Researcher: The target is an acetyltransferase (GNAT) family protein from Paraburkholderia.

Target sequence: MAEVCYRLIVTDRLTPIGYCTFCIQISHWQDVEVDLDEVWLARDYRGKGIGQAMAEKVADITIVTLEELDARVKENSRRQLGLDVCVGGDVYSRSGESFVRCTCDALIAGADFTDWHALRFTRFGCDARW

Starting minibinder: MSYFPFNIYIKVEKKDGDEVKIIEIILEVSEDNVEIEEVDGKVKIKVKIKYIEDGEEKEVEIEFETKKKVSKKEALRLAVFILFKEILKKNR

Computed backbone of the complex, before any changes:
């Protein structure tokens, strides 16, 4: 299993106004999990599309990671590798649930726009855990 | 305005085992910088993006085609997606 963790920080000039921590886990078995840990946006900056932009960047980072995997599988196999991909996180608010869903939606859209050579996505899941 | 009222600074801290890499990006995007042209069932899209990478101002024109009709907002999102991926790949 491979895991890479990220912290996305959003600022207004020099002031941090939001962040997201997450990990991308790739199992030996065909499972990819994007585990959303903490998501925070300062109250005065909510309702402005910033949360959506953050979710999109999480999805973009995930797509780049999957493109790296795609290249490695292409080099080492003549067959396609089927992957199940899930975006998940523990949620404590409707805003948290929306962030998980927005991330999953952005990931699906990004994967659909990208040309894949060795990977095939058999399922995309959205697991907002209350 | 087509822009957010502020620039979004994106600092990405990547942890792979004990290695930590930092990528810093500031994006300035606007629907006003989006050109969409439909010709023969193809949609040609051009988006001019100004951004700051590691303190240096840069400008790029992202050009691509789709088969289905897209709004300016969707075109902008796709252009940002293309650019962000290129920046991440360059900073391997």
């Amino acid at each position: 299993m491979a895991e890479v963790c990220y912290r996305l920080i959003v600022t207004d000039r020099l002031t941090p106004i939001g962040y997201c921590t997450f990990c991308i886990q790739i199992s030996h078995w065909q499972d990819v999990e994007v585990d959303l840990d903490e998501v925070w946006l300062a109250r005065d900056y909510r309702g402005k599309g910033i949360g959506q932009a953050m979710a999109e960047k999480v999805a973009d980072i995930t797509i780049v990671t999957l493109e790296e995997l795609d290249a490695r599988v292409k080099e080492n196999s003549r067959r396609q590798l089927g992957l199940d991909v899930c975006v998940g996180g523990d949620v404590y608010s409707r805003s948290g649930e929306s962030f998980v869903r927005c991330t999953c939606d952005a990931l699906i859209a990004g994967a659909d726009f990208t040309d894949w050579h060795a990977l095939r996505f058999t399922r995309f899941g959205c697991d907002a855990r209350w | 305005m087509s822009y957010f009222p502020f620039n979004i600074y994106i600092k990405v801290e990547k942890k792979d085992g004990d290695e930590v890499k930092i990528i810093e990006i500031i994006l300035e995007v606007s629907e006003d910088n989006v050109e969409i042209e439909e010709v023969d069932g193809k949609v040609k899209i051009k988006v001019k993006i100004k951004y700051i990478e590691d303190g240096e101002e840069k400008e790029v024109e992202i050009e691509f085609e789709t088969k289905k009709k897209v709004s300016k907002k969707e075109a902008l999102r796709l252009a940002v997606f293309i650019l962000f991926k290129e920046i991440l790949k360059k900073n391997r």

Modeller: All the structures and binding effects discussed here are predicted by computation, and none is measured in a laboratory.

Researcher: What does L78A do in the binder's helix?

Modeller: It is predicted to impair binding, so the starting design remains the running best. The binder's Leu78 rests against Phe113 in a target helix, and with alanine there the binder cannot be placed reliably. The shorter side chain probably covers less of that aromatic ring, which seems to matter in this design.

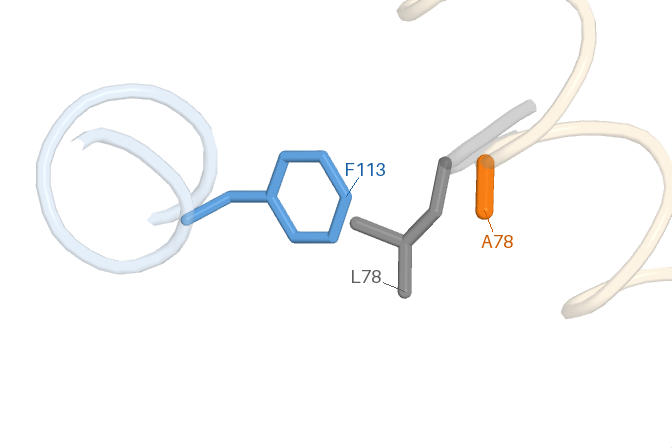
The L78A swap beside target Phe113, with the old side chain in gray, the new one in orange and the target in blue. Throughout, dashed lines are the polar contacts of just the one model drawn; some don't hold up in repeat predictions, and the text doesn't count them.

Researcher: And I8L/Y9N, where a loop enters the binder's first strand?

Modeller: This mutant scores above the start and becomes the running best. The binder's Leu8 touches target Val10, as isoleucine does. Where its Tyr9 simply lies against target Thr11, Asn9 makes hydrogen bonds with that threonine, including between their backbones, and with the backbone of target Arg13. Better pairing with the target's strand may explain the gain, though neither swap is tested alone.

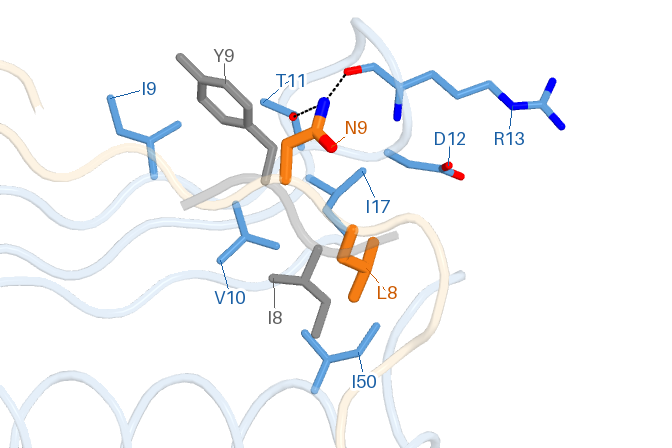
I8L/Y9N with nearby target residues, including Val10, Thr11 and Arg13.

Researcher: How does R77D fare in the helix?

Modeller: It scores far below the running best. The binder's Arg77 forms salt bridges with Glu56 and Asp60 on a target helix, despite the nearby positive charge of target Lys57. With aspartate, no dependable binding arrangement emerges. The likely cause is that a short, negative side chain both loses those bridges and repels the two acids.

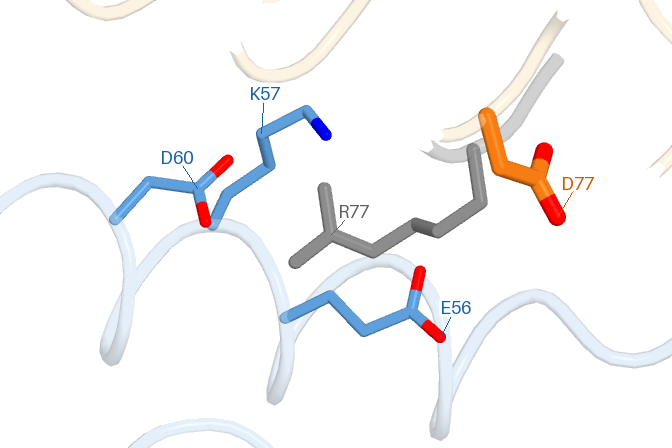
R77D beside target Glu56, Lys57 and Asp60.

Researcher: What about L8Q/N9D/E13G?

Modeller: It is predicted to impair binding severely, and the binder's position becomes uncertain. The mutant replaces Leu8, which meets target Val10, and the hydrogen-bonding Asn9. It also removes binder Glu13, which holds target Arg7 through backbone pairing and a salt bridge. Glycine cannot make that bridge and may loosen the strand, but the three effects cannot be separated.

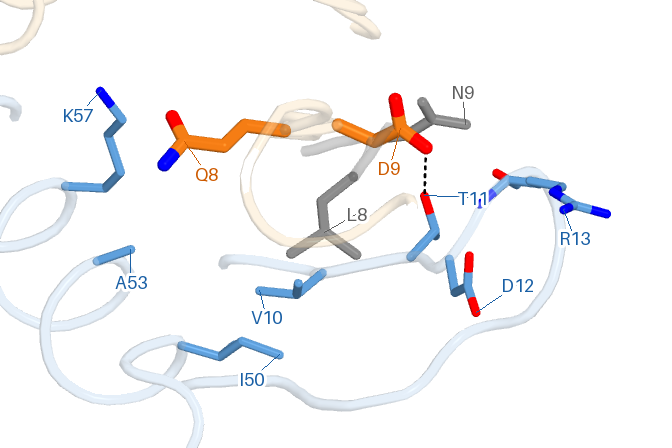
L8Q and N9D among target residues including Val10, Thr11, Asp12 and Arg13.

Researcher: What happens with N9Y/K11D, both in the first strand?

Modeller: The pair falls far below the running best, with no trustworthy model of the complex. Restoring tyrosine presumably gives up the hydrogen bonds of binder Asn9, although the starting design docks with it. Binder Lys11 pairs with the backbone of target Ile9 and leans on that residue. Aspartate offers less nonpolar surface and suits strands poorly, which may add to the loss.

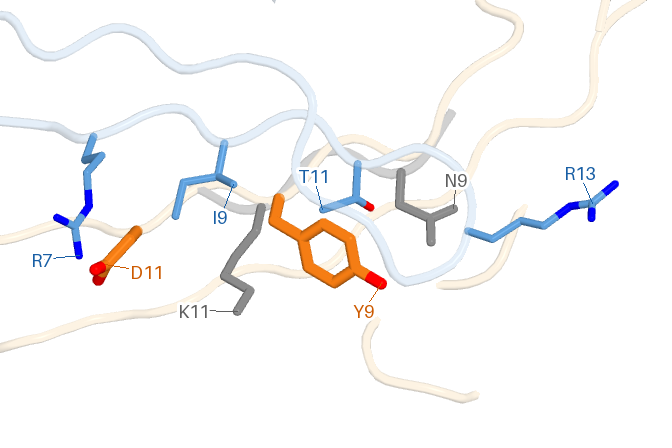
N9Y/K11D laid onto the earlier design's pose, near target Arg7, Ile9, Thr11 and Arg13.

Researcher: And L88N/R92Y, near the binder's C-terminus?

Modeller: These swaps are predicted to impair binding greatly. In the running best, Leu88 sits against target Ile61 and Val64, while Arg92 forms a salt bridge with target Glu68. The mutant has no clear placement. A polar asparagine plausibly suits that hydrophobic patch badly, and tyrosine lacks the charge for the bridge, so either could contribute.

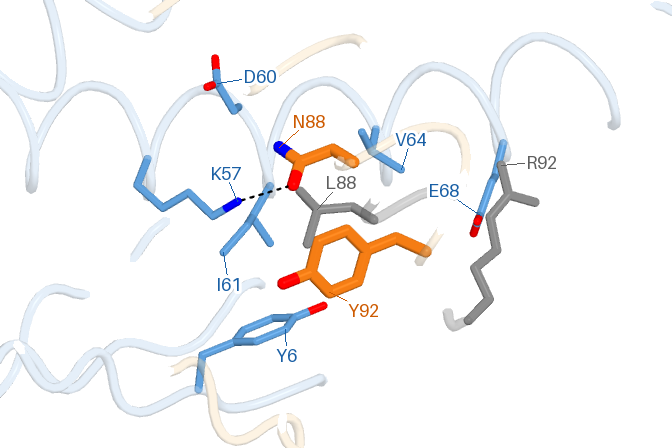
L88N/R92Y with target residues including Ile61, Val64 and Glu68.

Researcher: How does N7E/F64K/R77I compare?

Modeller: It scores far below the running best and yields no reliable complex. The binder's loop residue Asn7 only grazes target Thr11 and Arg13, but its Phe64, in the fifth strand, meets target Phe113. Lysine would bring a charge to that nonpolar contact, and isoleucine cannot replace the arginine's bridges to target Glu56 and Asp60. Both are plausible costs, though neither is isolated.

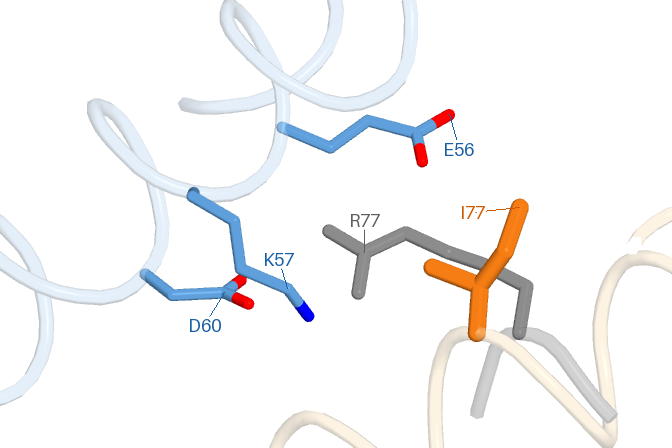
R77I next to target Glu56, Lys57 and Asp60.

Researcher: What do the helix swaps I82F/K89A do?

Modeller: Together they are predicted to impair binding sharply, leaving the docking unresolved. Binder Ile82 is another neighbour of target Phe113, and binder Lys89 lies along target Val64 while forming a salt bridge with Glu67. A bulky ring may crowd the first site, and alanine gives up the charge pairing at the second.

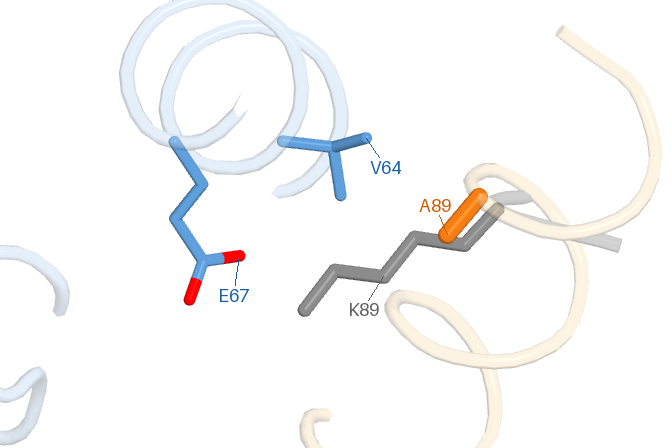
K89A beside target Val64 and Glu67.

Researcher: And F6Y/K15F?

Modeller: That mutant is predicted to improve binding and becomes the running best. Binder position 6, in a loop, has no consistent target contact with either ring. In the first strand, Phe15 keeps the lysine's backbone hydrogen bond to target Cys5 and adds packing against target Cys5 and Tyr6. That added surface may account for the gain, even as binder Ile10 loses touch with target Leu8, but F6Y could also contribute.

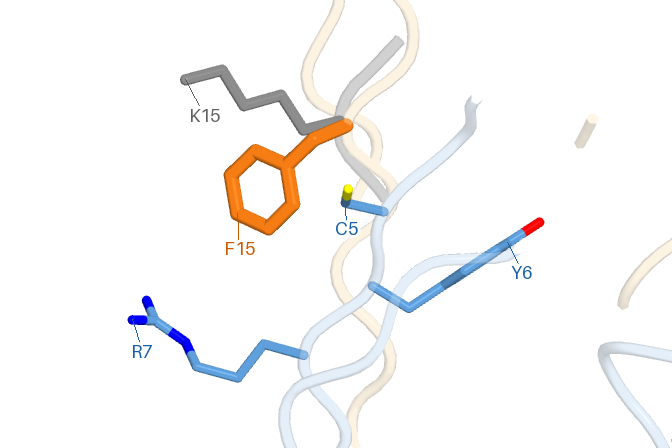
K15F alongside target Cys5, Tyr6 and Arg7.

Researcher: What comes of F81I/K89V in the helix?

Modeller: It lands far below the running best, without a credible bound arrangement. The binder's Phe81 spans two helical stretches of the target, touching Asp60 and Ile63 on one and Gly110 and Phe113 on the other. Isoleucine probably cannot fill that space. Valine also removes the salt bridge from binder Lys89 to target Glu67, so the ring's share is unknown.

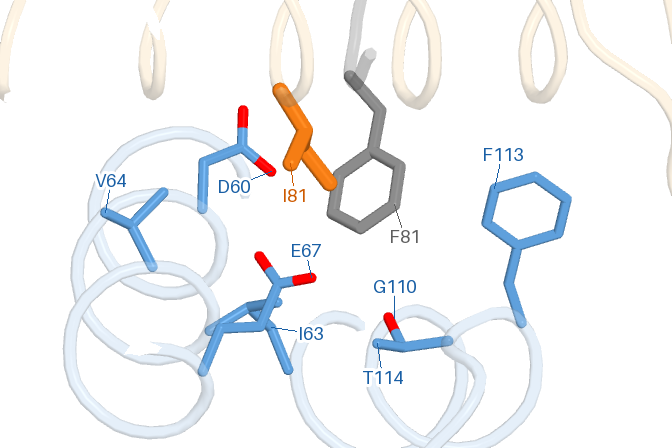
F81I among target residues including Asp60, Ile63, Gly110 and Phe113.

Researcher: How about P5K/K11L?

Modeller: This pair is predicted to impair binding heavily, and where the binder sits is unclear. Its Pro5 touches target Ile50, and its Lys11 pairs with target Ile9. Losing proline may relax the loop while putting a charge beside a hydrophobic residue. Leucine could in principle keep the strand contacts, so they offer no obvious explanation for any cost of K11L.

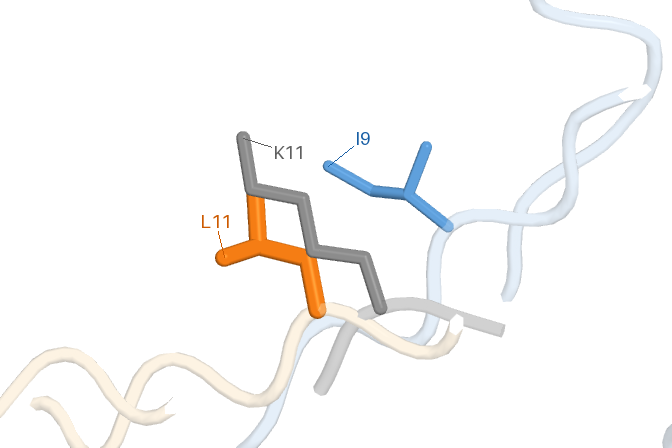
K11L next to target Ile9.

Researcher: What does V12T/F84I give?

Modeller: It scores below the running best, and the binder docks differently. Its Val12 nestles against target Tyr6 and Ile61, whereas the more polar Thr12 finds no lasting partner. Its Phe84 lies on target Lys57 and Asp60, whereas Ile84 meets target Ile9 instead. Changing the strand and helix together may disturb how they fit the target side by side.

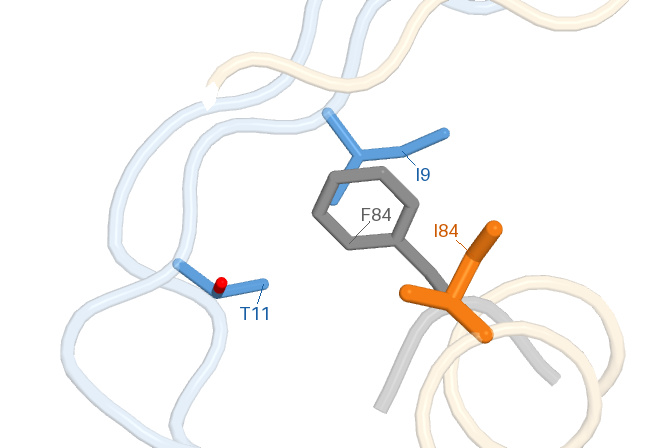
F84I near target Ile9 and Thr11, with the old binder laid onto the new pose.

Researcher: And N9V/F64Y?

Modeller: The mutant scores far below the running best. Binder Val9 retains backbone pairing with target Thr11 but lacks the asparagine's hydrogen bond to the backbone of target Arg13. Binder Tyr64 does not maintain the phenylalanine's contact with target Phe113, perhaps because its hydroxyl fits poorly there. Binder Lys85 also loses target Ile63, so several losses may add up.

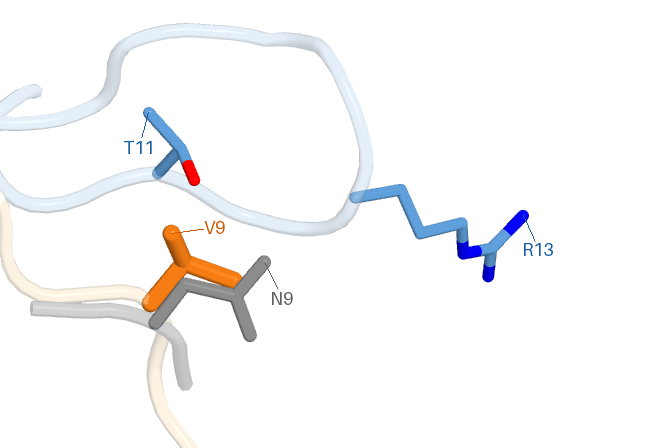
N9V beside target Thr11 and Arg13.

Researcher: What is the effect of K14W, in the first strand?

Modeller: It is predicted to improve binding, making it the running best. Tryptophan touches the same target residues as lysine, Val4 and Tyr6, possibly covering them more fully. Elsewhere the picture is mixed: binder Pro5 gains target Ala53, but binder Val12 loses target Tyr6, and binder Asn9 and Phe15 lose their hydrogen bonds to target Arg13 and Cys5, respectively. The contacts do not clearly explain the gain.

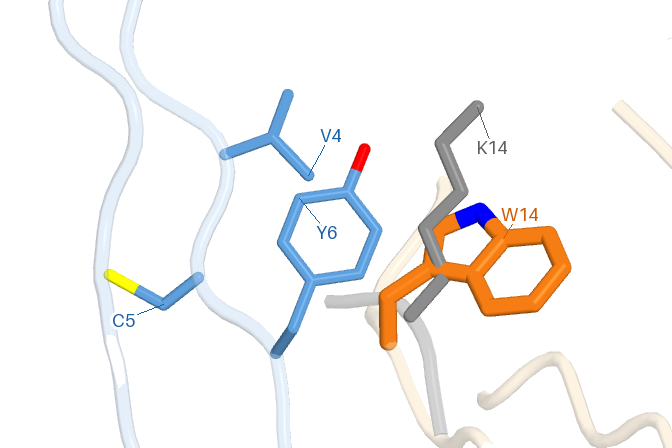
K14W with target Val4, Cys5 and Tyr6.

Researcher: How does I26E/L88I do?

Modeller: It scores above the running best, and both swaps carry forward. Binder Ile88 meets target Ile61 and Val64 just as leucine does, keeping that patch hydrophobic. Position 26, in the binder's second strand, has no persistent target contact before or after. A subtler fit or an effect within the binder is possible, but the unchanged partners leave the cause open.

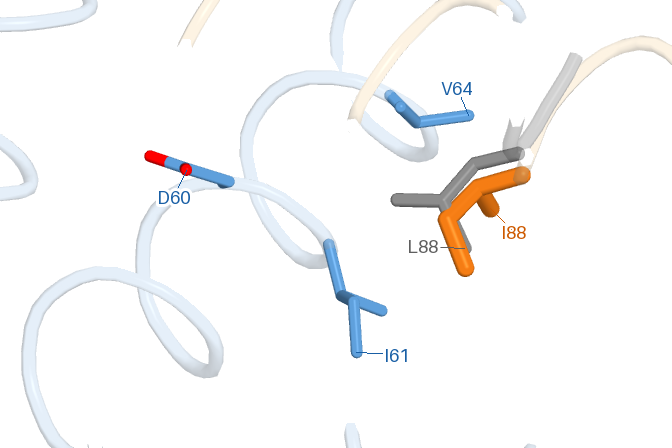
L88I near target Asp60, Ile61 and Val64.

Researcher: And I22E, also in the second strand?

Modeller: It scores about level with the running best and is not kept. Neither isoleucine nor glutamate engages the target steadily here, which probably explains the indifference. Binder Phe4 loses its contact with target Ile50 at no evident cost.

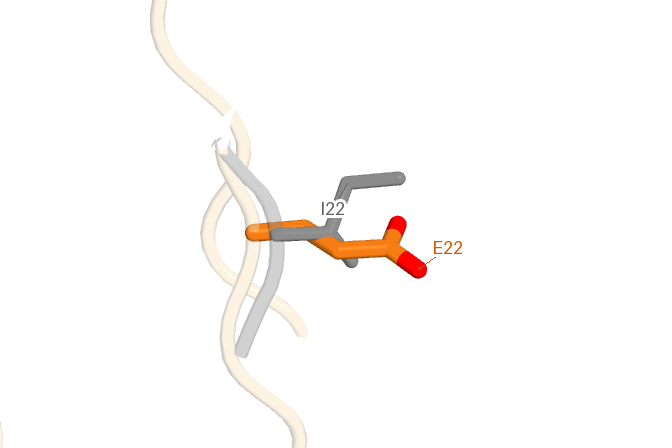
I22E, with no target residue close enough to be drawn.

Researcher: What about K85S/R92N?

Modeller: It is predicted to impair binding substantially, with no convincing placement on the target. Binder Lys85 lies across target Ile63 and Val64 and forms a salt bridge with Glu67. Binder Arg92 touches target Val64, hydrogen-bonds to Thr65 and bridges to Glu68. Short, neutral replacements probably sacrifice both reach and charge pairing along this target helix.

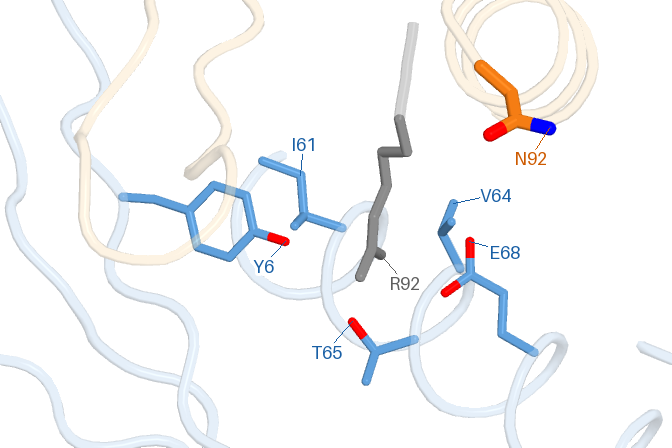
R92N laid onto the earlier design's pose, near target residues including Val64, Thr65 and Glu68.

Researcher: What happens with L78A/F84D?

Modeller: Predicted binding is essentially unchanged, so the running best stays. Binder Ala78 still reaches target Phe113. Binder Asp84 loses the ring's contact with target Ile61 but gains a salt bridge to Lys57, while sitting near the like charge of Asp60. Contacts elsewhere shift both ways, with binder Val12 gaining target Tyr6 and Leu8, for example. The new bridge may offset the losses, or this background may tolerate L78A better than the start does.

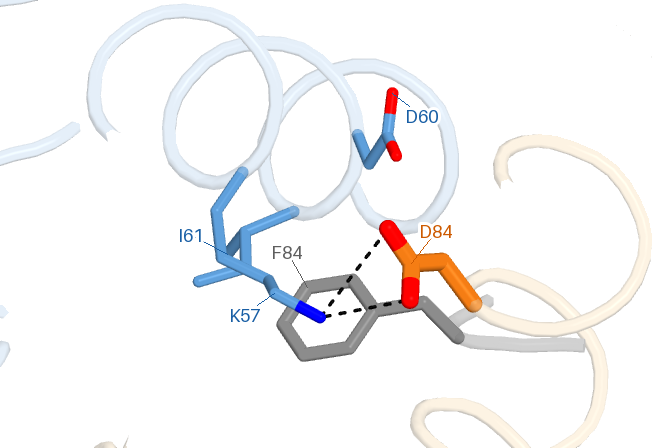
F84D beside target Lys57, Asp60 and Ile61.

Researcher: And W14K/E53V/R92L?

Modeller: This mutant scores above the running best and replaces it. Binder Lys14 keeps target Val4 and Tyr6, while position 53, in the binder's fourth strand, has no regular target contact either way. Binder Leu92 gives up the arginine's contacts, salt bridge included, and only brushes target Tyr6. Meanwhile binder Phe15 regains backbone pairing and packing with target Cys5, and binder Val12 trades target Ile61 for Leu8. The restored pairing may help, but no single swap can be credited.

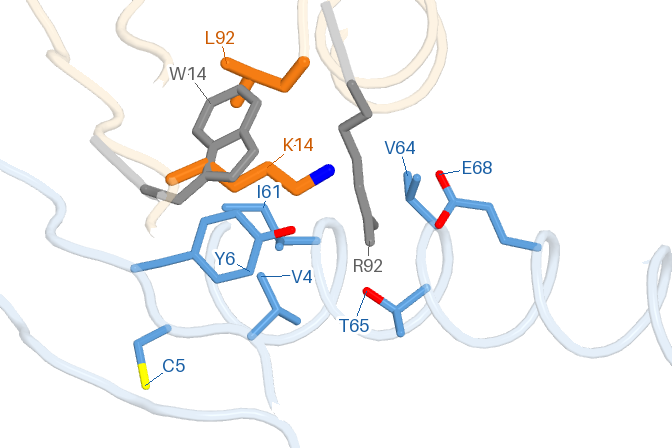
W14K and R92L with target residues including Val4, Tyr6, Val64 and Glu68.

Researcher: Which design is best overall?

Modeller: That one, which scores far above the start and has a confidently predicted interface. It carries F6Y/I8L/Y9N/K15F/I26E/E53V/L88I/R92L, with position 14 back to lysine.

Final sequence: MSYFPYNLNIKVEKFDGDEVKIIEIELEVSEDNVEIEEVDGKVKIKVKIKYIVDGEEKEVEIEFETKKKVSKKEALRLAVFILFKEIIKKNL

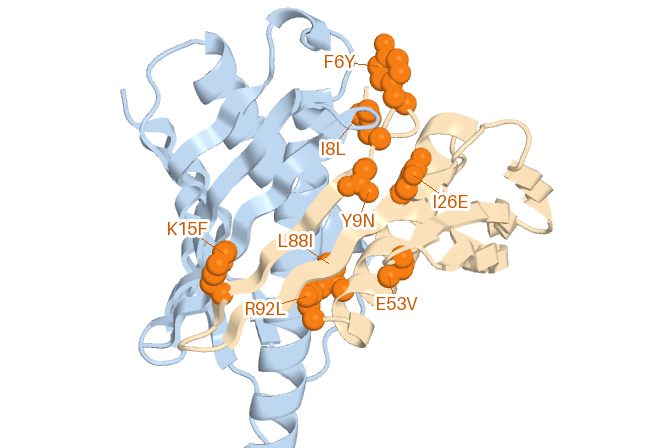
The whole final complex, with the target in pale blue, the binder in pale orange and side chains that differ from the start as orange spheres.

Researcher: So what does this target want from a binder?

Modeller: The predictions favor a strand and a helix working together. The binder's Asn9, Lys11, Glu13 and Phe15 pair by their backbones with target Thr11, Ile9, Arg7 and Cys5. The preferred designs have asparagine at 9, an acid at 13 facing target Arg7, and an aromatic ring at 15, while 14 accepts lysine or tryptophan.

On the binder's helix, they favor positive side chains at 77, facing target Glu56 and Asp60, and at 85 and 89, facing target Glu67. They also favor nonpolar ones around target Phe113, supplied by binder Leu78, Phe81 and Ile82 together with Phe64, and leucine or isoleucine at 88 against target Ile61 and Val64. There is more latitude at binder position 84, where aspartate is tolerated alongside L78A, and at 92, whose salt bridge is dispensable in the best design.

The clearest thing to avoid is an acid at binder position 77. The combined swaps also argue, less directly, against glycine or aspartate in the pairing strand, polar groups at 64 or 88, a smaller side chain at 81, and removing the lysines that face target Glu67.